# Mutating an antibody Fv against Desulfurococcus ThiamineS protein

The target was the ThiamineS protein from Desulfurococcus: MRIIVKAYSIFSDFIGGEVEISLDRDITVGELLEYLRGSYGMPQEPKPVVLVNGEITGLDRVLRNGDIVYIAPPFSGG

The starting Fv, numbered sequentially along each chain, was: VH: QVQLVQSGAEVKKPGASVKVSCKAFGYNIEKANMHWVRQAPGQGLEWVGWIMFRLDVTRYAQKFQGRVTMTRDTSISTAYMELSRLRSDDTAVYYCARSELYDEDVLDSWGQGTMVTVSS VL: DIQMTQSPSSVSASVGDRVTIACQASQYIYDYLNWYQQRPGKAPQLLIYAANQLESGVPSRFSGSGSGTDFTLTINSLQPEDFATYYCQQNYILPFTFGGGTKLEIK

This is the structural model for those sequences.
């Protein structure tokens, strides 16, 4: 499975903007966030907002080969 | 019931390597992370590193970078920590400790510890 | 790395006393602070997580407080089994560093 992660704002300071991840199994968004925390040393806060292929998703979303995952801080201005 | 069982005590010469094992019982190891923590005689706790079982992701404290390797074998529910180029100040008890995935790395279960003695 | 400073490094107290132990983080860690108890010759055991949440089976005489950078462990009415070493640990950002420990001794 291959996915692309695009990091915004504070998250780009850890990941470097964009990374391709190749894995031998399917994972959820939540498992991806744990992978990123371990791989790049991201702190527990802020909690990211996650979009998969442009759609806001929760932690239980199963990622598929070719998915593009955006991670960003919560939007302000409300 | 969660249980972590570590390999037995080791005595090593300076310059050697040691590999400590930690076998997990009573939970799904692919839904957890394993931490390694050491304690020199009469001293405090020192975090060594962390491995995510499901994806084989590791992170090490900087002082161990380049000397420590953490691995796992999910088929036998076992984590390993290998420390190379041993020095006398690596003499310590080495603990494995579990955190559940999504429970934000709280060390809720600990192994019994493995004494590693490095002496000339 | 986040440095965790515990004080005091040791304390002498009597059964029935109230004891407080301080832990300071070198940067803001919200409530990502855990407390562990280590009895002589034993592995550490989790007491408190998320600054103030008691782990299952921990007596109510233990309590945690604080947020941000300043945290306190309080033991009310000390019992003989409470004479041990106590460690704080931050789990906000890797590496998950420990405080230097506080040894609680019988007076």

All structures and binding effects described here were predicted by computation, and none was measured.

## Step 1: heavy Leu101Phe

In the heavy Leu101Phe variant, the binder's predicted hold on the target was essentially unchanged. This CDR-H3 leucine lay against target Glu34, and the larger ring reached Glu31 as well. Elsewhere, heavy Glu104 lost its salt bridge to target Lys47 and light Asn91 its backbone hydrogen bond to target Gln44, so gains and losses may have cancelled. The starting Fv remained the template.

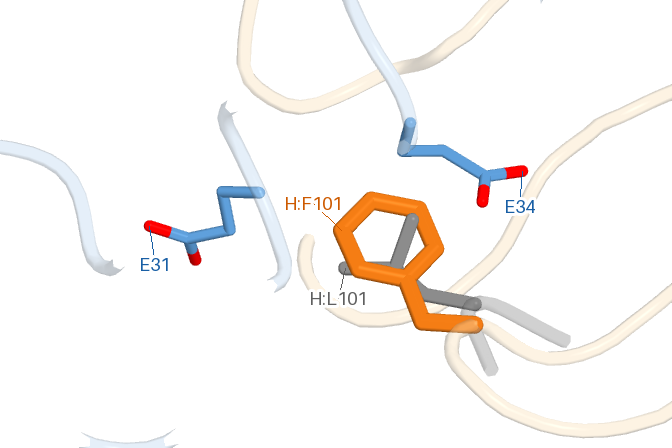
Heavy Leu101Phe, with the old side chain in gray, the new one in orange, and target Glu31 and Glu34 in blue. Dashes in these pictures mark polar contacts in a single prediction; the description keeps to bonds found in a majority of the models.

## Step 2: heavy Val57Tyr

The sequence containing heavy Val57Tyr was predicted to bind far more loosely. The CDR-H2 valine had rested on Tyr35 and Gly38 of the target helix, whereas the variant could not be placed reliably. A glycine lets a partner approach a helix closely, so there was probably too little room for tyrosine. Valine stayed.

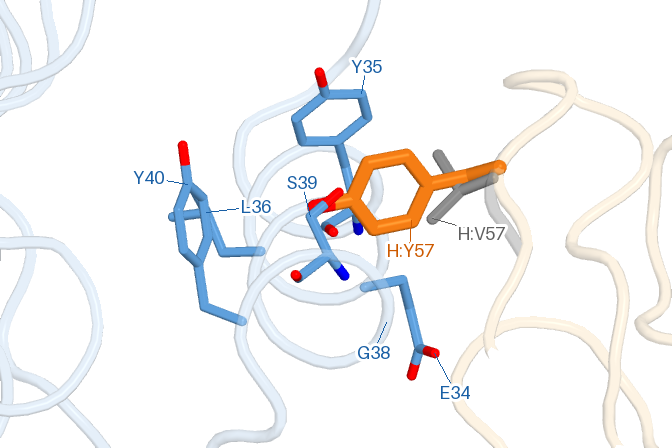
Heavy Val57Tyr laid onto the template's pose, near target Tyr35, Gly38 and Ser39.

## Step 3: heavy Leu55Asn + light Tyr30Lys + light Asn91His

Heavy Leu55Asn + light Tyr30Lys + light Asn91His probably impaired binding severely, going by the prediction. In the template, heavy Leu55 in CDR-H2 covered target Leu23, Arg25, Ile27 and Tyr35, while light Tyr30 and Asn91 met target Glu45 and Gln44, respectively. No dependable complex emerged. Polar asparagine seemed a poor match for the greasy patch under the leucine, but any of the mutations could have been responsible, and none was kept.

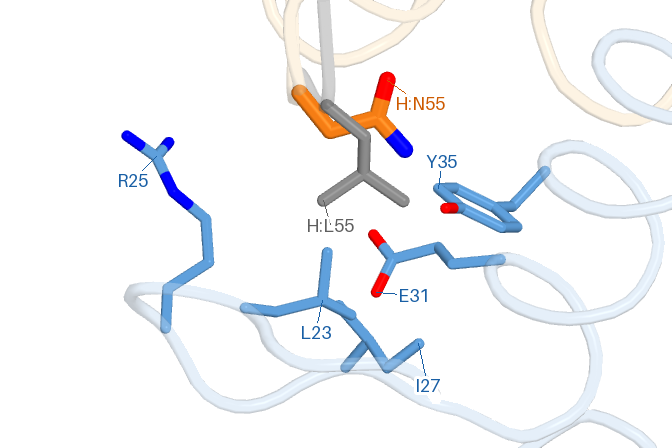
Heavy Leu55Asn superimposed on the template's pose, among target Leu23, Arg25, Ile27 and Tyr35.

## Step 4: heavy Met52His + heavy Leu101Arg + light Ile93Val

The heavy Met52His + heavy Leu101Arg + light Ile93Val substitutions reduced predicted affinity. Heavy Met52 in CDR-H2 had spanned target Glu31 and Glu34; histidine hydrogen-bonded to Glu34 but let go of Glu31. Heavy Arg101 found no lasting partner despite the nearby acids, and light Val93 still touched target Pro43. The salt bridge from heavy Glu30 to target Arg25 also disappeared. The new hydrogen bonding apparently did not repay these losses, and the template stood.

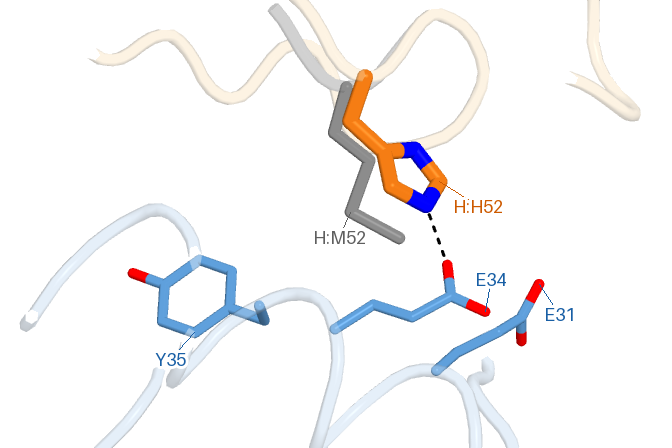
Heavy Met52His beside target Glu31, Glu34 and Tyr35.

## Step 5: heavy Met52Lys + heavy Leu55Tyr + light Tyr30Lys

Basically, heavy Met52Lys + heavy Leu55Tyr + light Tyr30Lys pushed predicted binding steeply downward. Both lysines replaced residues lying against target glutamates, which looked like good charge matching, yet no trustworthy binding mode was found. Burying a charge, or a tyrosine hydroxyl near target Leu23 and Ile27, may have cost more in lost hydration than it returned. The set was dropped.

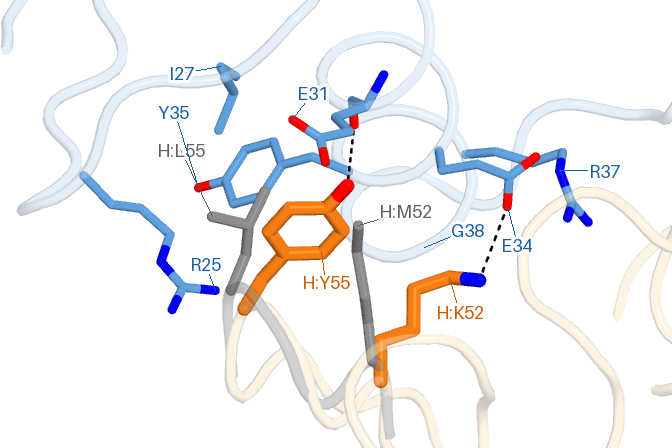
Heavy Leu55Tyr and Met52Lys with target Arg25, Ile27, Glu31, Glu34 and Tyr35.

## Step 6: heavy Arg54Glu + heavy Val57Lys + light Leu94Tyr

In the heavy Arg54Glu + heavy Val57Lys + light Leu94Tyr variant, the modelled hold on the target was much weaker. Heavy Arg54 in CDR-H2 had formed a salt bridge with target Glu31, which glutamate could repel. Lysine put a long, charged chain in the snug site of heavy Val57, while light Leu94 had only grazed the target. With the variant's position uncertain, the cause stayed unresolved, and the template was retained.

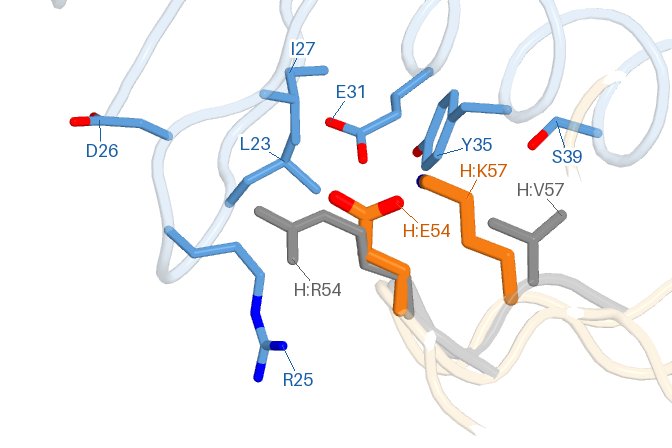
Heavy Arg54Glu and Val57Lys overlaid on the template's pose, with target Arg25, Glu31, Tyr35 and Ser39.

## Step 7: heavy Asn33Ser + heavy Arg59Tyr + light Tyr92Ser

The sequence containing heavy Asn33Ser + heavy Arg59Tyr + light Tyr92Ser was computed to bind more loosely. Heavy Ser33 in CDR-H1 gained a hydrogen bond to target Glu34, but heavy Tyr59 lost the arginine's bond to the backbone of target Ser39. In CDR-L3, light Ser92 preserved the backbone pairing with target Gln44 while giving up the ring's coverage of Pro43 and Glu45. Those losses plausibly outweighed the gain, and nothing was carried forward.

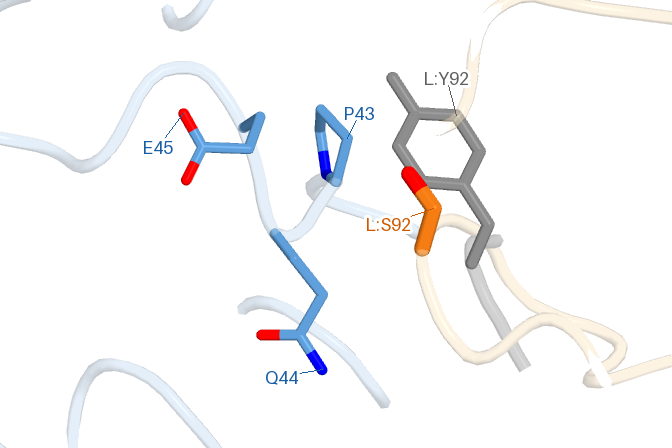
Light Tyr92Ser next to target Pro43, Gln44 and Glu45.

## Step 8: heavy Leu55Phe

Heavy Leu55Phe probably improved binding, according to the model. The ring kept leucine's contacts with target Leu23 and Tyr35 and exchanged Arg25 and Ile27 for Glu31. Nearby, heavy Arg59 settled against target Gly38 and Gly41, and framework residue heavy Arg72 no longer sat close to the like charge of target Arg25. A broad nonpolar face seemed to suit this patch and perhaps seated the whole loop better. This variant became the template.

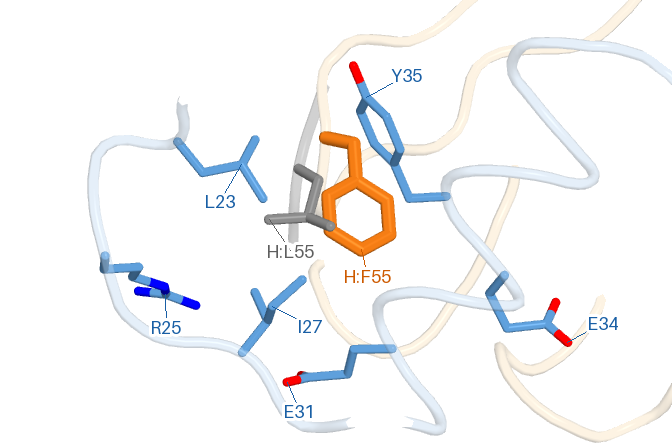
Heavy Leu55Phe among target Leu23, Arg25, Ile27, Glu31 and Tyr35.

## Step 9: heavy Arg54Ser + heavy Ser99Thr + light Leu94Arg

The heavy Arg54Ser + heavy Ser99Thr + light Leu94Arg substitutions enhanced predicted affinity. Heavy Ser54 gave up the salt bridge to target Glu31 and a hydrogen bond to the Asp26 backbone, but removed a positive charge beside target Arg25, which heavy Phe55 now reached. Heavy position 99 had no persistent target contact before or after, and light Arg94 came close to the similarly charged target Arg37. Relief of repulsion at Arg25 was a plausible explanation, though no variant isolated it. All three mutations entered the template.

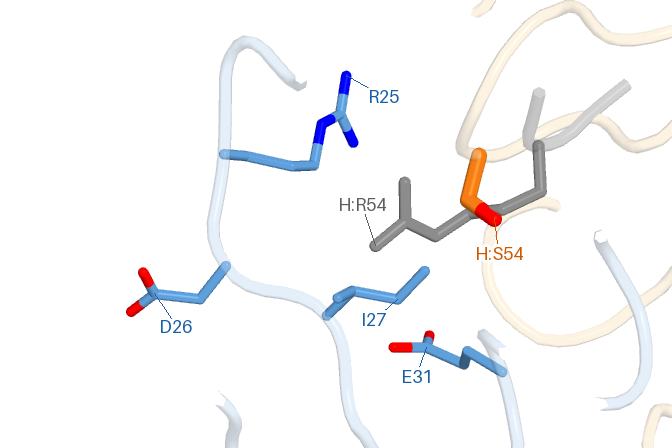
Heavy Arg54Ser near target Arg25, Asp26, Ile27 and Glu31.

## Step 10: heavy Tyr102Asn + light Asn91Ser + light Ile93Val

Basically, heavy Tyr102Asn + light Asn91Ser + light Ile93Val drove computed binding sharply downward. Heavy Tyr102 in CDR-H3 had hydrogen-bonded to target Thr28 and lain over Gly30; the shorter asparagine did neither and met Leu59 instead. Light Ser91 only brushed target Gln44, without the earlier backbone bond, while light Val93 stayed on target Pro43. Both CDR3 loops may thus have lost anchorage, and the template stayed as it was.

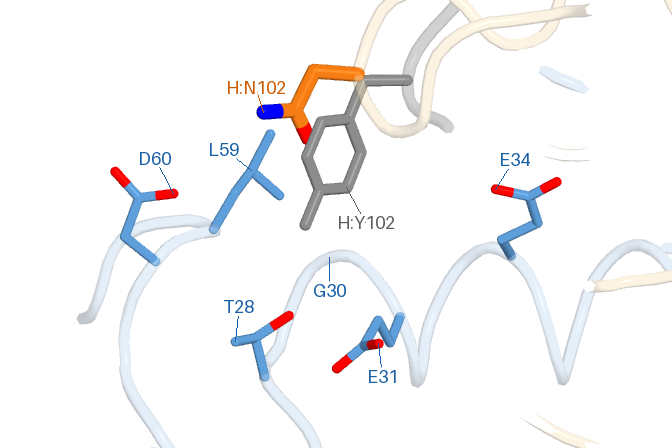
Heavy Tyr102Asn with target Thr28, Gly30 and Leu59.

## Step 11: heavy Phe55Val + heavy Leu101Ile + light Ile93Val

In the heavy Phe55Val + heavy Leu101Ile + light Ile93Val variant, the expected hold on the target was far weaker. Heavy Val55 reached target Leu23 and Arg25 but fell short of Ile27, Glu31 and Tyr35. The other mutated positions kept their partners, so an underfilled hydrophobic patch was the most visible suspect, though not necessarily the only one. The variant was discarded.

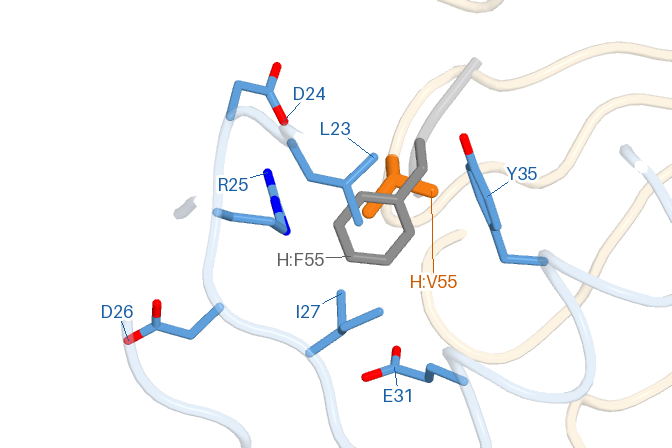
Heavy Phe55Val facing target Leu23, Arg25, Ile27, Glu31 and Tyr35.

## Step 12: heavy Ser54Tyr + heavy Arg59Trp + light Tyr32Ile

The sequence containing heavy Ser54Tyr + heavy Arg59Trp + light Tyr32Ile was predicted to bind much more loosely. Heavy Tyr54 added hydrogen bonds to target Arg25 and Glu31, but heavy Trp59 lost the bond to target Ser39. In CDR-L1, light Ile32 lacked the hydroxyl needed to bond with target Glu45 and Lys47. The Fv also shifted, and heavy Phe55 left target Leu23. The new bonds apparently could not offset this disruption, so the template was kept.

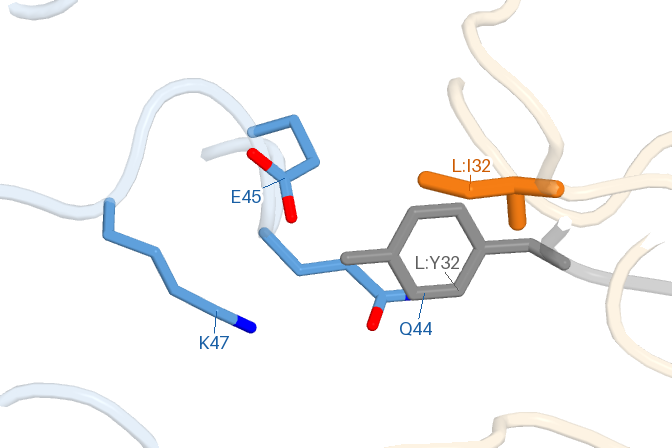
Light Tyr32Ile beside target Gln44, Glu45 and Lys47.

## Step 13: light Asn91Ser

Light Asn91Ser probably impaired binding greatly, as modelled. The backbone hydrogen bond from this CDR-L3 position to target Gln44 survived, so the local contact did not explain the drop. Farther off, heavy Phe55 lost target Glu31 and heavy Arg59 came away from target Gly38 and Gly41, while heavy Asn33 and Trp50 bonded to target Glu34. The asparagine may have supported the loop's shape and hence the seating of the Fv. It stayed in the template.

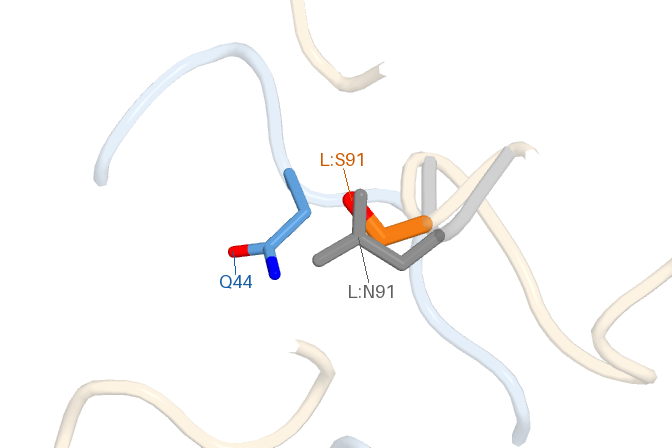
Light Asn91Ser next to target Gln44.

## Step 14: heavy Phe55Tyr + heavy Tyr102Gln + light Ile93Asp

The heavy Phe55Tyr + heavy Tyr102Gln + light Ile93Asp substitutions greatly reduced predicted affinity. The model gave no credible arrangement, leaving only the old contacts to reason from. The mutations added a hydroxyl at the patch around target Leu23, removed the ring over target Gly30, and put a charge where isoleucine had met target Pro43. Each could have hurt, and none was adopted.

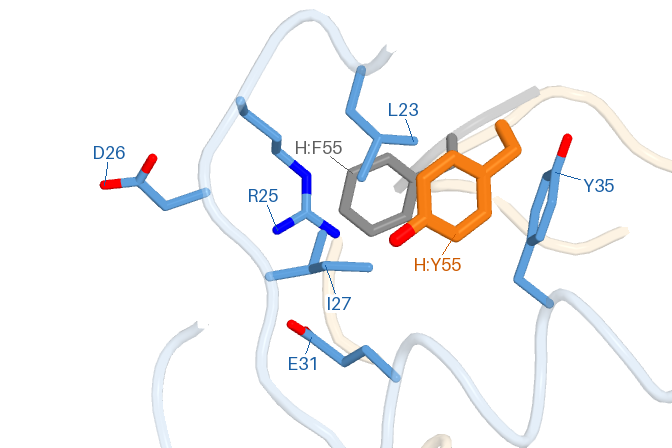
Heavy Phe55Tyr with target Leu23, Arg25, Ile27, Glu31 and Tyr35.

## Step 15: heavy Leu101Trp + light Asn91Glu + light Arg94Asn

Basically, heavy Leu101Trp + light Asn91Glu + light Arg94Asn sent predicted binding far downward. Heavy Trp101 still lay on target Glu31 and Glu34, light Glu91 kept the backbone bond to target Gln44, and light Asn94 removed the like charge near target Arg37. These local contacts did not account for the result. However, heavy Glu30 and Phe55 both lost target Arg25, and replacing light Asn91 may again have had distant effects. The template was unchanged.

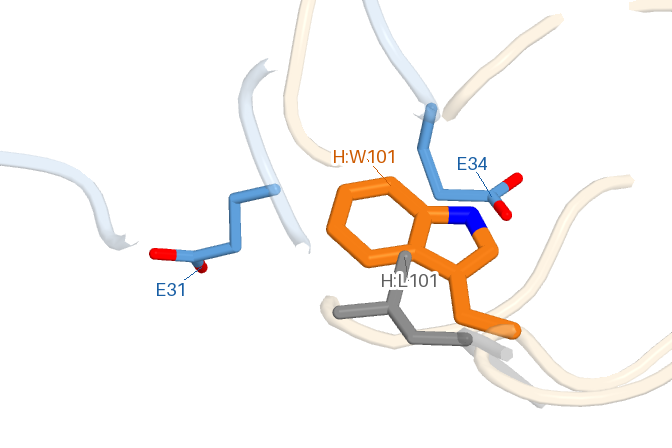
Heavy Leu101Trp alongside target Glu31 and Glu34.

## Step 16: light Ile93Val

In the light Ile93Val variant, the binder's predicted hold was weaker. Both CDR-L3 side chains touched target Pro43, so the contacts offered no clear explanation, although valine, one carbon smaller, may have covered the proline less fully. The same mutation could therefore have contributed to the declines in steps 4, 10 and 11. Isoleucine was retained.

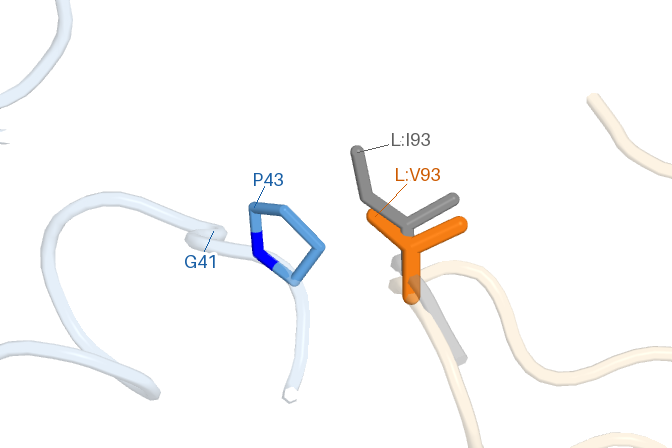
Light Ile93Val near target Gly41 and Pro43.

## The resulting Fv

The best design was the template from step 9: VH: QVQLVQSGAEVKKPGASVKVSCKAFGYNIEKANMHWVRQAPGQGLEWVGWIMFSFDVTRYAQKFQGRVTMTRDTSISTAYMELSRLRSDDTAVYYCARTELYDEDVLDSWGQGTMVTVSS VL: DIQMTQSPSSVSASVGDRVTIACQASQYIYDYLNWYQQRPGKAPQLLIYAANQLESGVPSRFSGSGSGTDFTLTINSLQPEDFATYYCQQNYIRPFTFGGGTKLEIK

It carried heavy Arg54Ser + heavy Leu55Phe + heavy Ser99Thr + light Leu94Arg. Its predicted binding was far better than that of the starting Fv, and its interface was modelled with confidence.

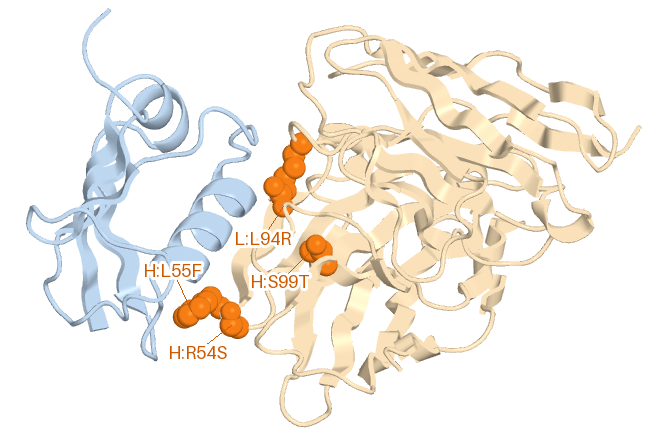
The whole final complex, with the target in pale blue, the binder in pale orange and the side chains that differ from the start as orange spheres.

## What this target wants from a binder

The predictions favored a large, nonpolar ring at heavy 55, over target Leu23, Arg25, Ile27, Glu31 and Tyr35. Phenylalanine beat leucine directly, while valine, asparagine and tyrosine appeared only in combinations that fared far worse. Along the target helix and its flanks, the favored design kept flexible heavy Met52, compact Val57, nonpolar Leu101, and hydrogen-bonding Arg59 and Tyr102. Phenylalanine was also tolerated at heavy 101, and a small, neutral residue at heavy 54 was favored as part of a group.

On the target loop from Pro43 to Lys47, the predictions favored light Asn91 and Ile93, each supported by a single mutation, and, less directly, tyrosines at light 30, 32 and 92. Acidic heavy Glu30, Glu104 and Asp105 paired with target Arg25, Lys47 and Arg37, respectively.

The predictions argued against bulk at heavy 57, trimming light 91 or 93, stripping the interface tyrosines, and adding positive charges merely because target glutamates were near. Extra hydrogen bonds to target Glu34 repeatedly turned up in variants with weaker predicted binding, which suggested that they were no substitute for a close fit.